Edits to a minibinder against a DUF4440 domain-containing protein

The target was a DUF4440 domain-containing protein from Bacteroidota.

Target sequence: MKKVLKLLLVFLILISTEAHTQTKSKEIMEADKIAIEKSQILAVTRQFTKLMIDRDITGLNKIVDLNFTLTHITGYVQSKEEWFSEIDKESMKYYSYEEVKTAVTIDGDKAIFTGQNLLDARIWGTRNNWRLQQTMNLEKRNGNWIILKSVASVF

Starting binder sequence: ETKYERLYRELFEAEDRLGDALNDGAPPGVIRRLSRELARQARLAMKEYLRVKPGLSPREQSAFQIREGAAQWLMDLAAKVN

Co-folded model of the target and the binder:
Amino acid sequence: MKKVLKLLLVFLILISTEAHTQTKSKEIMEADKIAIEKSQILAVTRQFTKLMIDRDITGLNKIVDLNFTLTHITGYVQSKEEWFSEIDKESMKYYSYEEVKTAVTIDGDKAIFTGQNLLDARIWGTRNNWRLQQTMNLEKRNGNWIILKSVASVF
Amino acid sequence: ETKYERLYRELFEAEDRLGDALNDGAPPGVIRRLSRELARQARLAMKEYLRVKPGLSPREQSAFQIREGAAQWLMDLAAKVN
Repeated sequence: MKKVLKLLLVFLILISTEAHTQTKSKEIMEADKIAIEKSQILAVTRQFTKLMIDRDITGLNKIVDLNFTLTHITGYVQSKEEWFSEIDKESMKYYSYEEVKTAVTIDGDKAIFTGQNLLDARIWGTRNNWRLQQTMNLEKRNGNWIILKSVASVF
Repeated sequence: ETKYERLYRELFEAEDRLGDALNDGAPPGVIRRLSRELARQARLAMKEYLRVKPGLSPREQSAFQIREGAAQWLMDLAAKVN
């Protein structure tokens, strides 16, 4: 009886140790995946800003949703086509930006990016160094993060 | 050119004059004069904007709100340096 109980206890300890090791390995791999995905989201949102400054409409169209919208700090919502027209006509012209702070939250194939920037832009004739927070919703499609919308607020 | 279009342009020009004077370190008396002129132009433009607002598109309304915000920001800055 006592020898059987000792063997059962050792077996339960070994099973428990193996389960703990597998849980730790899975947690480490999940953390690495999240870090990689955050890096990818930061890369695509920085690409979005670079393409805006470069007036690269074709490049922008590859990384945003078909129904992408841009919301101004005034609450005015532009369709993708209207916003692209503004960039093409230079009625909205972006010169440079400075990143102040970024944050990324990921939930499966969805993400929220928040970027606080000092953006040098001329918007409908008004030029300023705008203190803007961009909040973007993203969705992962076929291994790529696609930007669904961008909402501007003041910070 | 409508009255609204003229006043919108004149507001922009008043903003430019005060902005340039602030950048150039103009004397306080010049800053005060340009700030008062900007305030006058902002009141005239706002009055006309409110009159014509029902006929403006959401885009045009947004453009005026951005222009007005820049004017207010400049006047606040002018008050701090005097």

All structures and outcomes here were computed, and none was measured in an experiment.

R59Y, on helix 3 of the binder, seemed to diminish predicted affinity sharply. The arginine had rested against target Y76 and W124 and formed a salt bridge with target E86. Tyrosine cannot supply that charge, but the variant could not be placed reliably on the target, so the cause stayed uncertain. The starting design remained the parent, meaning the best design so far and the base for the next edit.

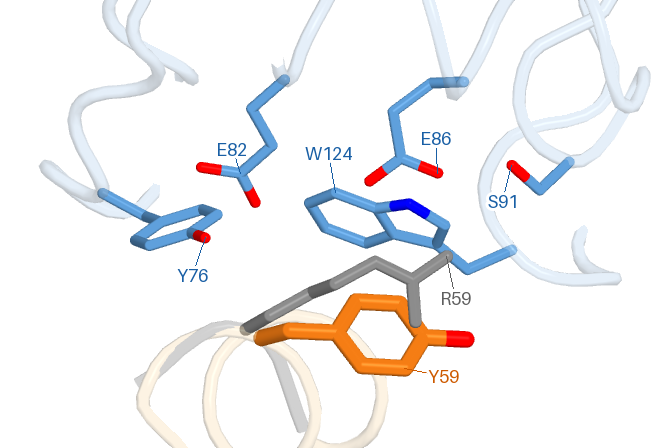
R59Y laid onto the parent's pose near target Y76, E86 and W124, with the old side chain gray, the new one orange and target residues blue. Throughout, dashed lines are the polar contacts of just the one model drawn; the description keeps to bonds found in a majority of the models.

The S62L variant, also on helix 3, probably bound far less strongly than the parent, going by the prediction. Serine had hydrogen bonded to target T74 while nestling among T74, Y76 and W124. Leucine gave no dependable binding mode, perhaps because it lacks the hydroxyl and needs more room.

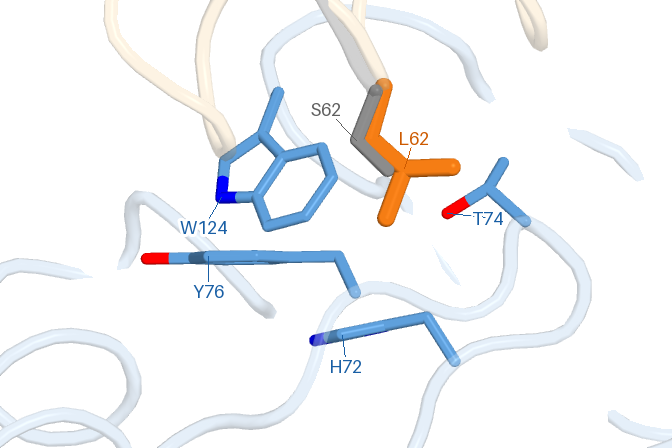
S62L overlaid on the parent's pose, with target H72, T74, Y76 and W124.

For the G69M variant, predicted affinity rose greatly relative to the parent. Glycine had made no lasting target contact from this spot on helix 3, whereas methionine reached target I73, and binder I66 now touched I73 too. Covering that hydrophobic residue was a plausible source of the gain, and replacing glycine may also have steadied the helix. This design became the parent.

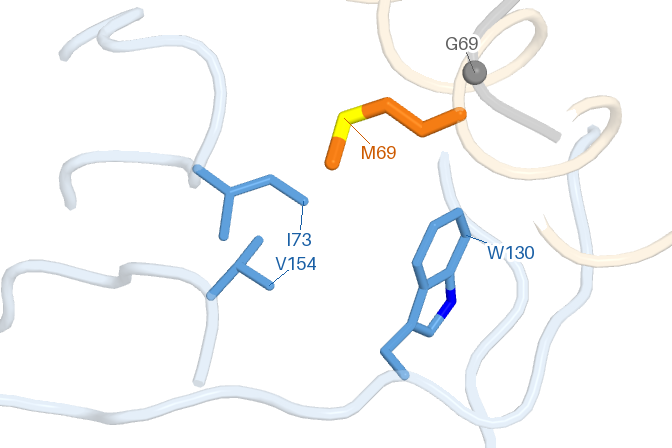
G69M with target I73, W130 and V154.

The binder was next changed by S62K. What followed for predicted binding was severe impairment. The serine's snug fit at target T74 gave way to a complex with no trustworthy arrangement. A long, charged lysine was presumably hard to accommodate so close to the rings of target Y76 and W124.

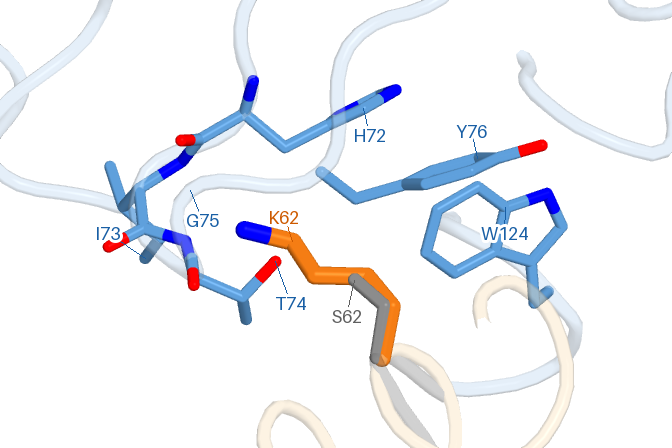
S62K laid onto the parent's pose, near target T74, Y76 and W124.

Given I66W, on helix 3, the variant was expected to fall short of the parent in binding. Isoleucine had touched target I73, T74, W124, T126 and W130. Tryptophan lost T126 and added I123 and L132. Elsewhere, binder F12 met target G125 and binder A70 met target W130, but binder R59 came near the like charge of target K89. The bulky ring may have shifted the fit at a cost that the new contacts did not repay.

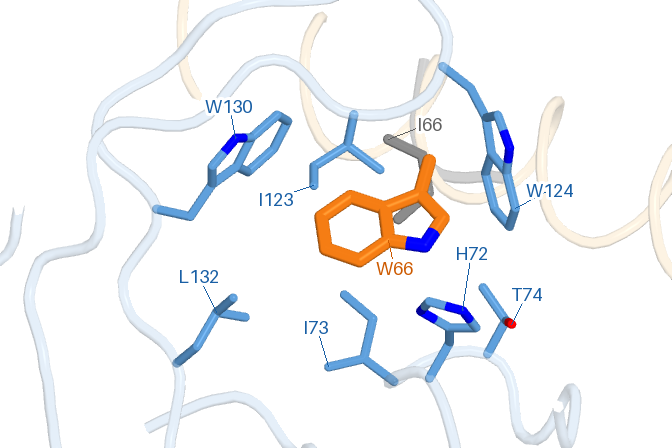
I66W among target I73, T74, I123, W124, W130 and L132.

E15I, on helix 1, seemed to enhance predicted affinity greatly. Neither side chain made a steady target contact, and the only addition was between binder I66 and target I123, so the contacts did not readily explain the size of the gain. An indirect effect on how the binder's helices sat together was possible. The edit joined G69M in the parent.

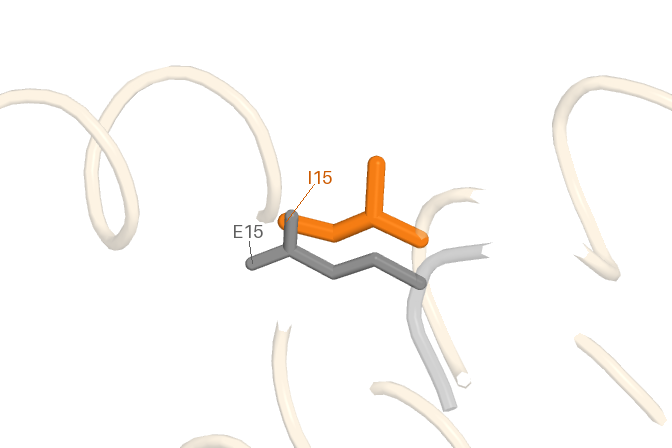
E15I, with no target residue close enough to be drawn.

The R59V variant was predicted to bind much less strongly than this new parent. Valine still lay against target Y76 and W124, but the salt bridge to target E86 was gone, suggesting that the charge pair mattered in this background.

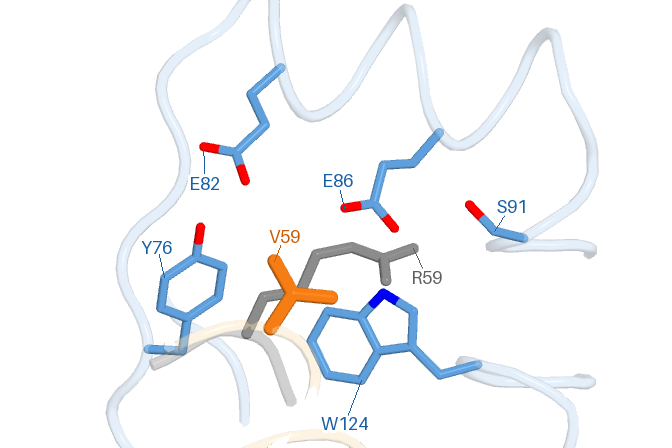
R59V with target Y76, E82, E86 and W124.

For the R59A variant, computed affinity fell relative to the parent. Alanine kept target Y76 but lost both W124 and the E86 salt bridge, while binder R67 picked up packing against target T126. The contacts did not clearly explain why alanine suffered less than valine.

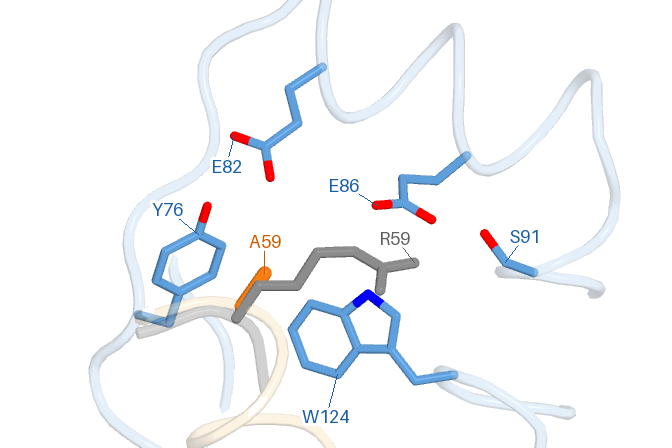
R59A beside target Y76, E86, S91 and W124.

The binder was then changed by R59L, and a large impairment of modelled binding followed. Like valine, leucine preserved the contacts with target Y76 and W124 without pairing with E86. Hydrophobic packing alone apparently could not stand in for arginine in this parent.

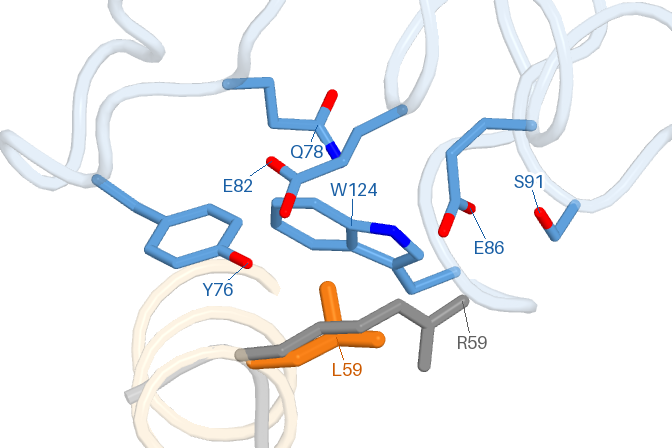
R59L with target Y76, Q78, E86 and W124.

Given F12N, on helix 1, the variant was expected to surpass the parent in binding. Phenylalanine had only grazed target G125, whereas asparagine hydrogen bonded to its backbone. Binder R67 also gained a hydrogen bond to the backbone of target W124 and packing against T126. A small amide likely suited the exposed backbone of this loop better than a nonpolar ring did. F12N was carried forward with G69M and E15I.

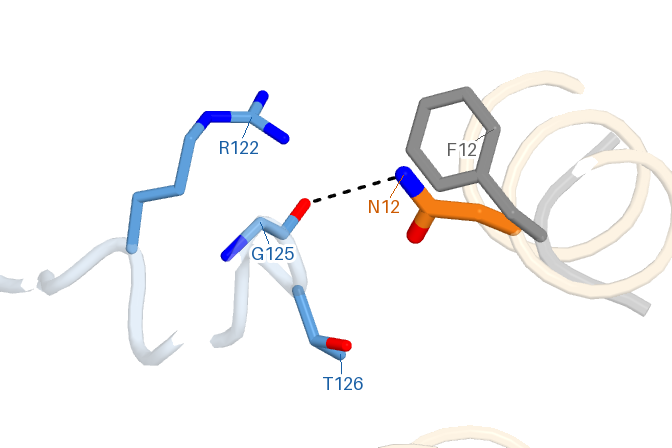
F12N with target R122, G125 and T126.

I66R appeared to diminish predicted affinity drastically. Isoleucine had sat among target I73, T74, I123, W124, T126 and W130, and with arginine no convincing placement emerged. Burying a charge in that largely hydrophobic patch was the likely problem.

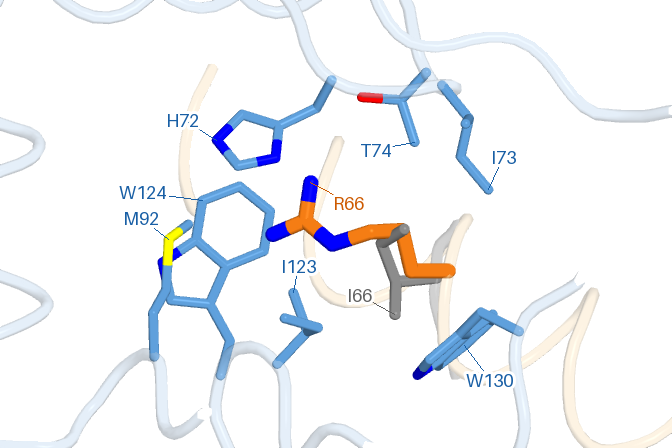
I66R overlaid on the parent's pose, near target I73, I123, W124 and W130.

The S62V variant probably bound less strongly than the parent, as modelled. Valine kept the packing with target T74, Y76 and W124 but lost the hydrogen bond to T74. Binder P58 and R59 also came away from target Y76, and binder I66 from target T126. Even this modest, branched replacement seemed to disturb its neighbours.

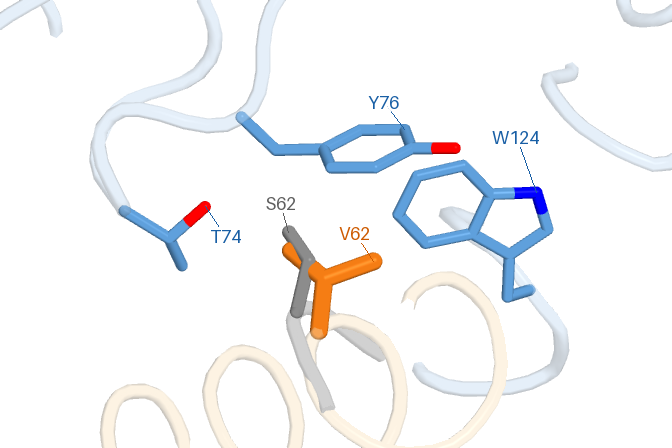
S62V with target T74, Y76 and W124.

For the I66F variant, predicted affinity stayed about level with the parent. Phenylalanine traded target T126 for H72 and kept the other contacts. The patch apparently had room for a single aromatic ring, although the larger tryptophan had fared worse in an earlier parent. Isoleucine was retained.

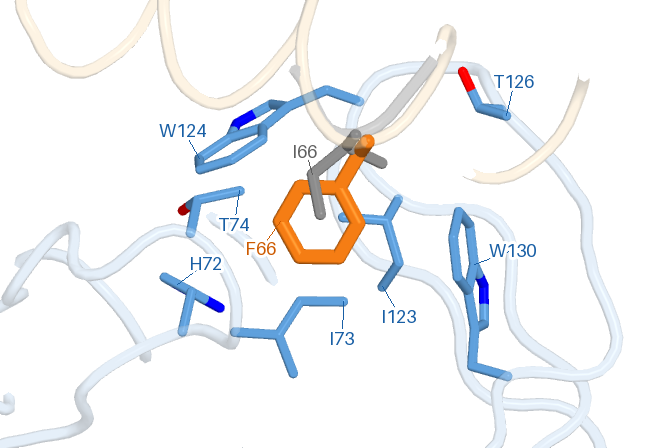
I66F among target H72, I73, I123, W124, T126 and W130.

The binder was changed by Q65T, on helix 3, with essentially no net effect on predicted binding. Glutamine and threonine both leaned on target T74, so that contact seemed not to need the longer side chain. The parent kept glutamine.

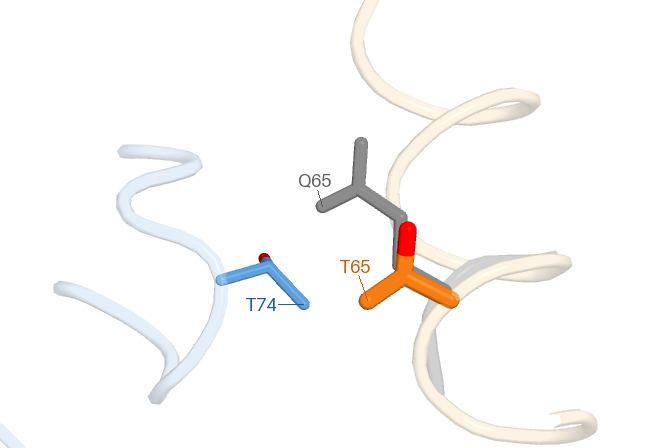
Q65T beside target T74.

Given R59V, now in the parent carrying F12N, the variant was expected to roughly equal that parent in binding. Valine again touched target Y76 and W124 without the E86 salt bridge, and binder I66 lost target T126. The same edit had been very costly before F12N, so the added hydrogen bonds at target W124 and G125 may have made the salt bridge less necessary. Arginine stayed.

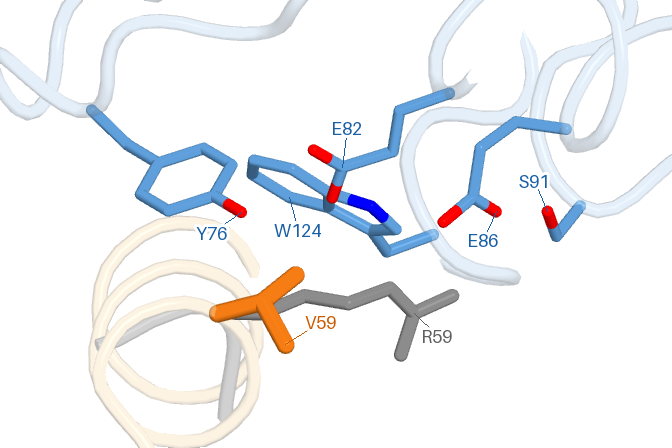
R59V near target Y76, E86, S91 and W124.

The S62L variant of this same parent was predicted to bind far less strongly. As before, replacing the serine that bonded to target T74 left no reliable binding mode. The intervening edits had apparently made no room for leucine.

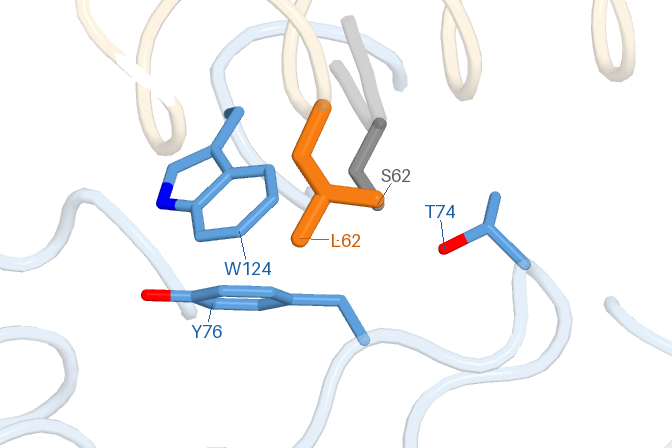
S62L laid onto the parent's pose, with target T74, Y76 and W124.

The best design overall combined F12N, E15I and G69M. Its interface was modelled with confidence, and it was predicted to bind far better than the start.

Final binder sequence: ETKYERLYRELNEAIDRLGDALNDGAPPGVIRRLSRELARQARLAMKEYLRVKPGLSPREQSAFQIREMAAQWLMDLAAKVN

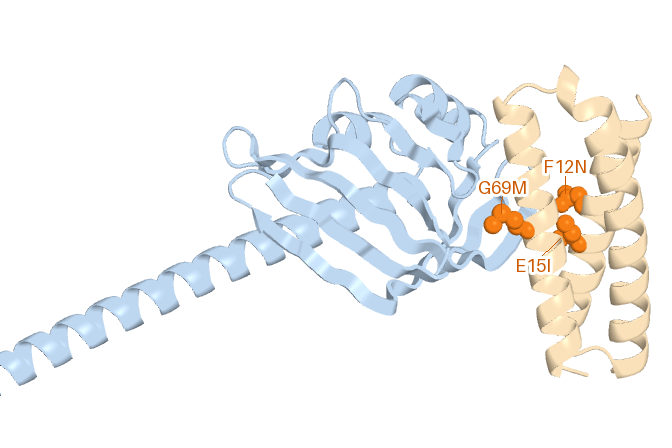
The whole final complex, with the target pale blue, the binder pale orange and the side chains changed by F12N, E15I and G69M as orange spheres.

For this target, the predictions favored an interface carried mainly by binder helix 3. Position 66 needed a hydrophobic side chain of suitable size, isoleucine or phenylalanine, against target I73, I123, W124 and W130. Position 62 did best as a small serine bonding to target T74, and methionine at 69 covered target I73. Arginine at 59, paired with target E86, was the safest choice across parents, although valine matched it once binder N12 was present. Position 65 accepted glutamine or threonine. Binder P58, A63, R67, A70 and W73 also made contacts but were never varied.

On helix 1, the predictions favored asparagine at 12 to meet the backbone of target G125, and isoleucine over glutamate at 15, away from direct contact. They argued against larger side chains lacking the hydroxyl at 62, arginine or tryptophan at 66, and glycine at 69.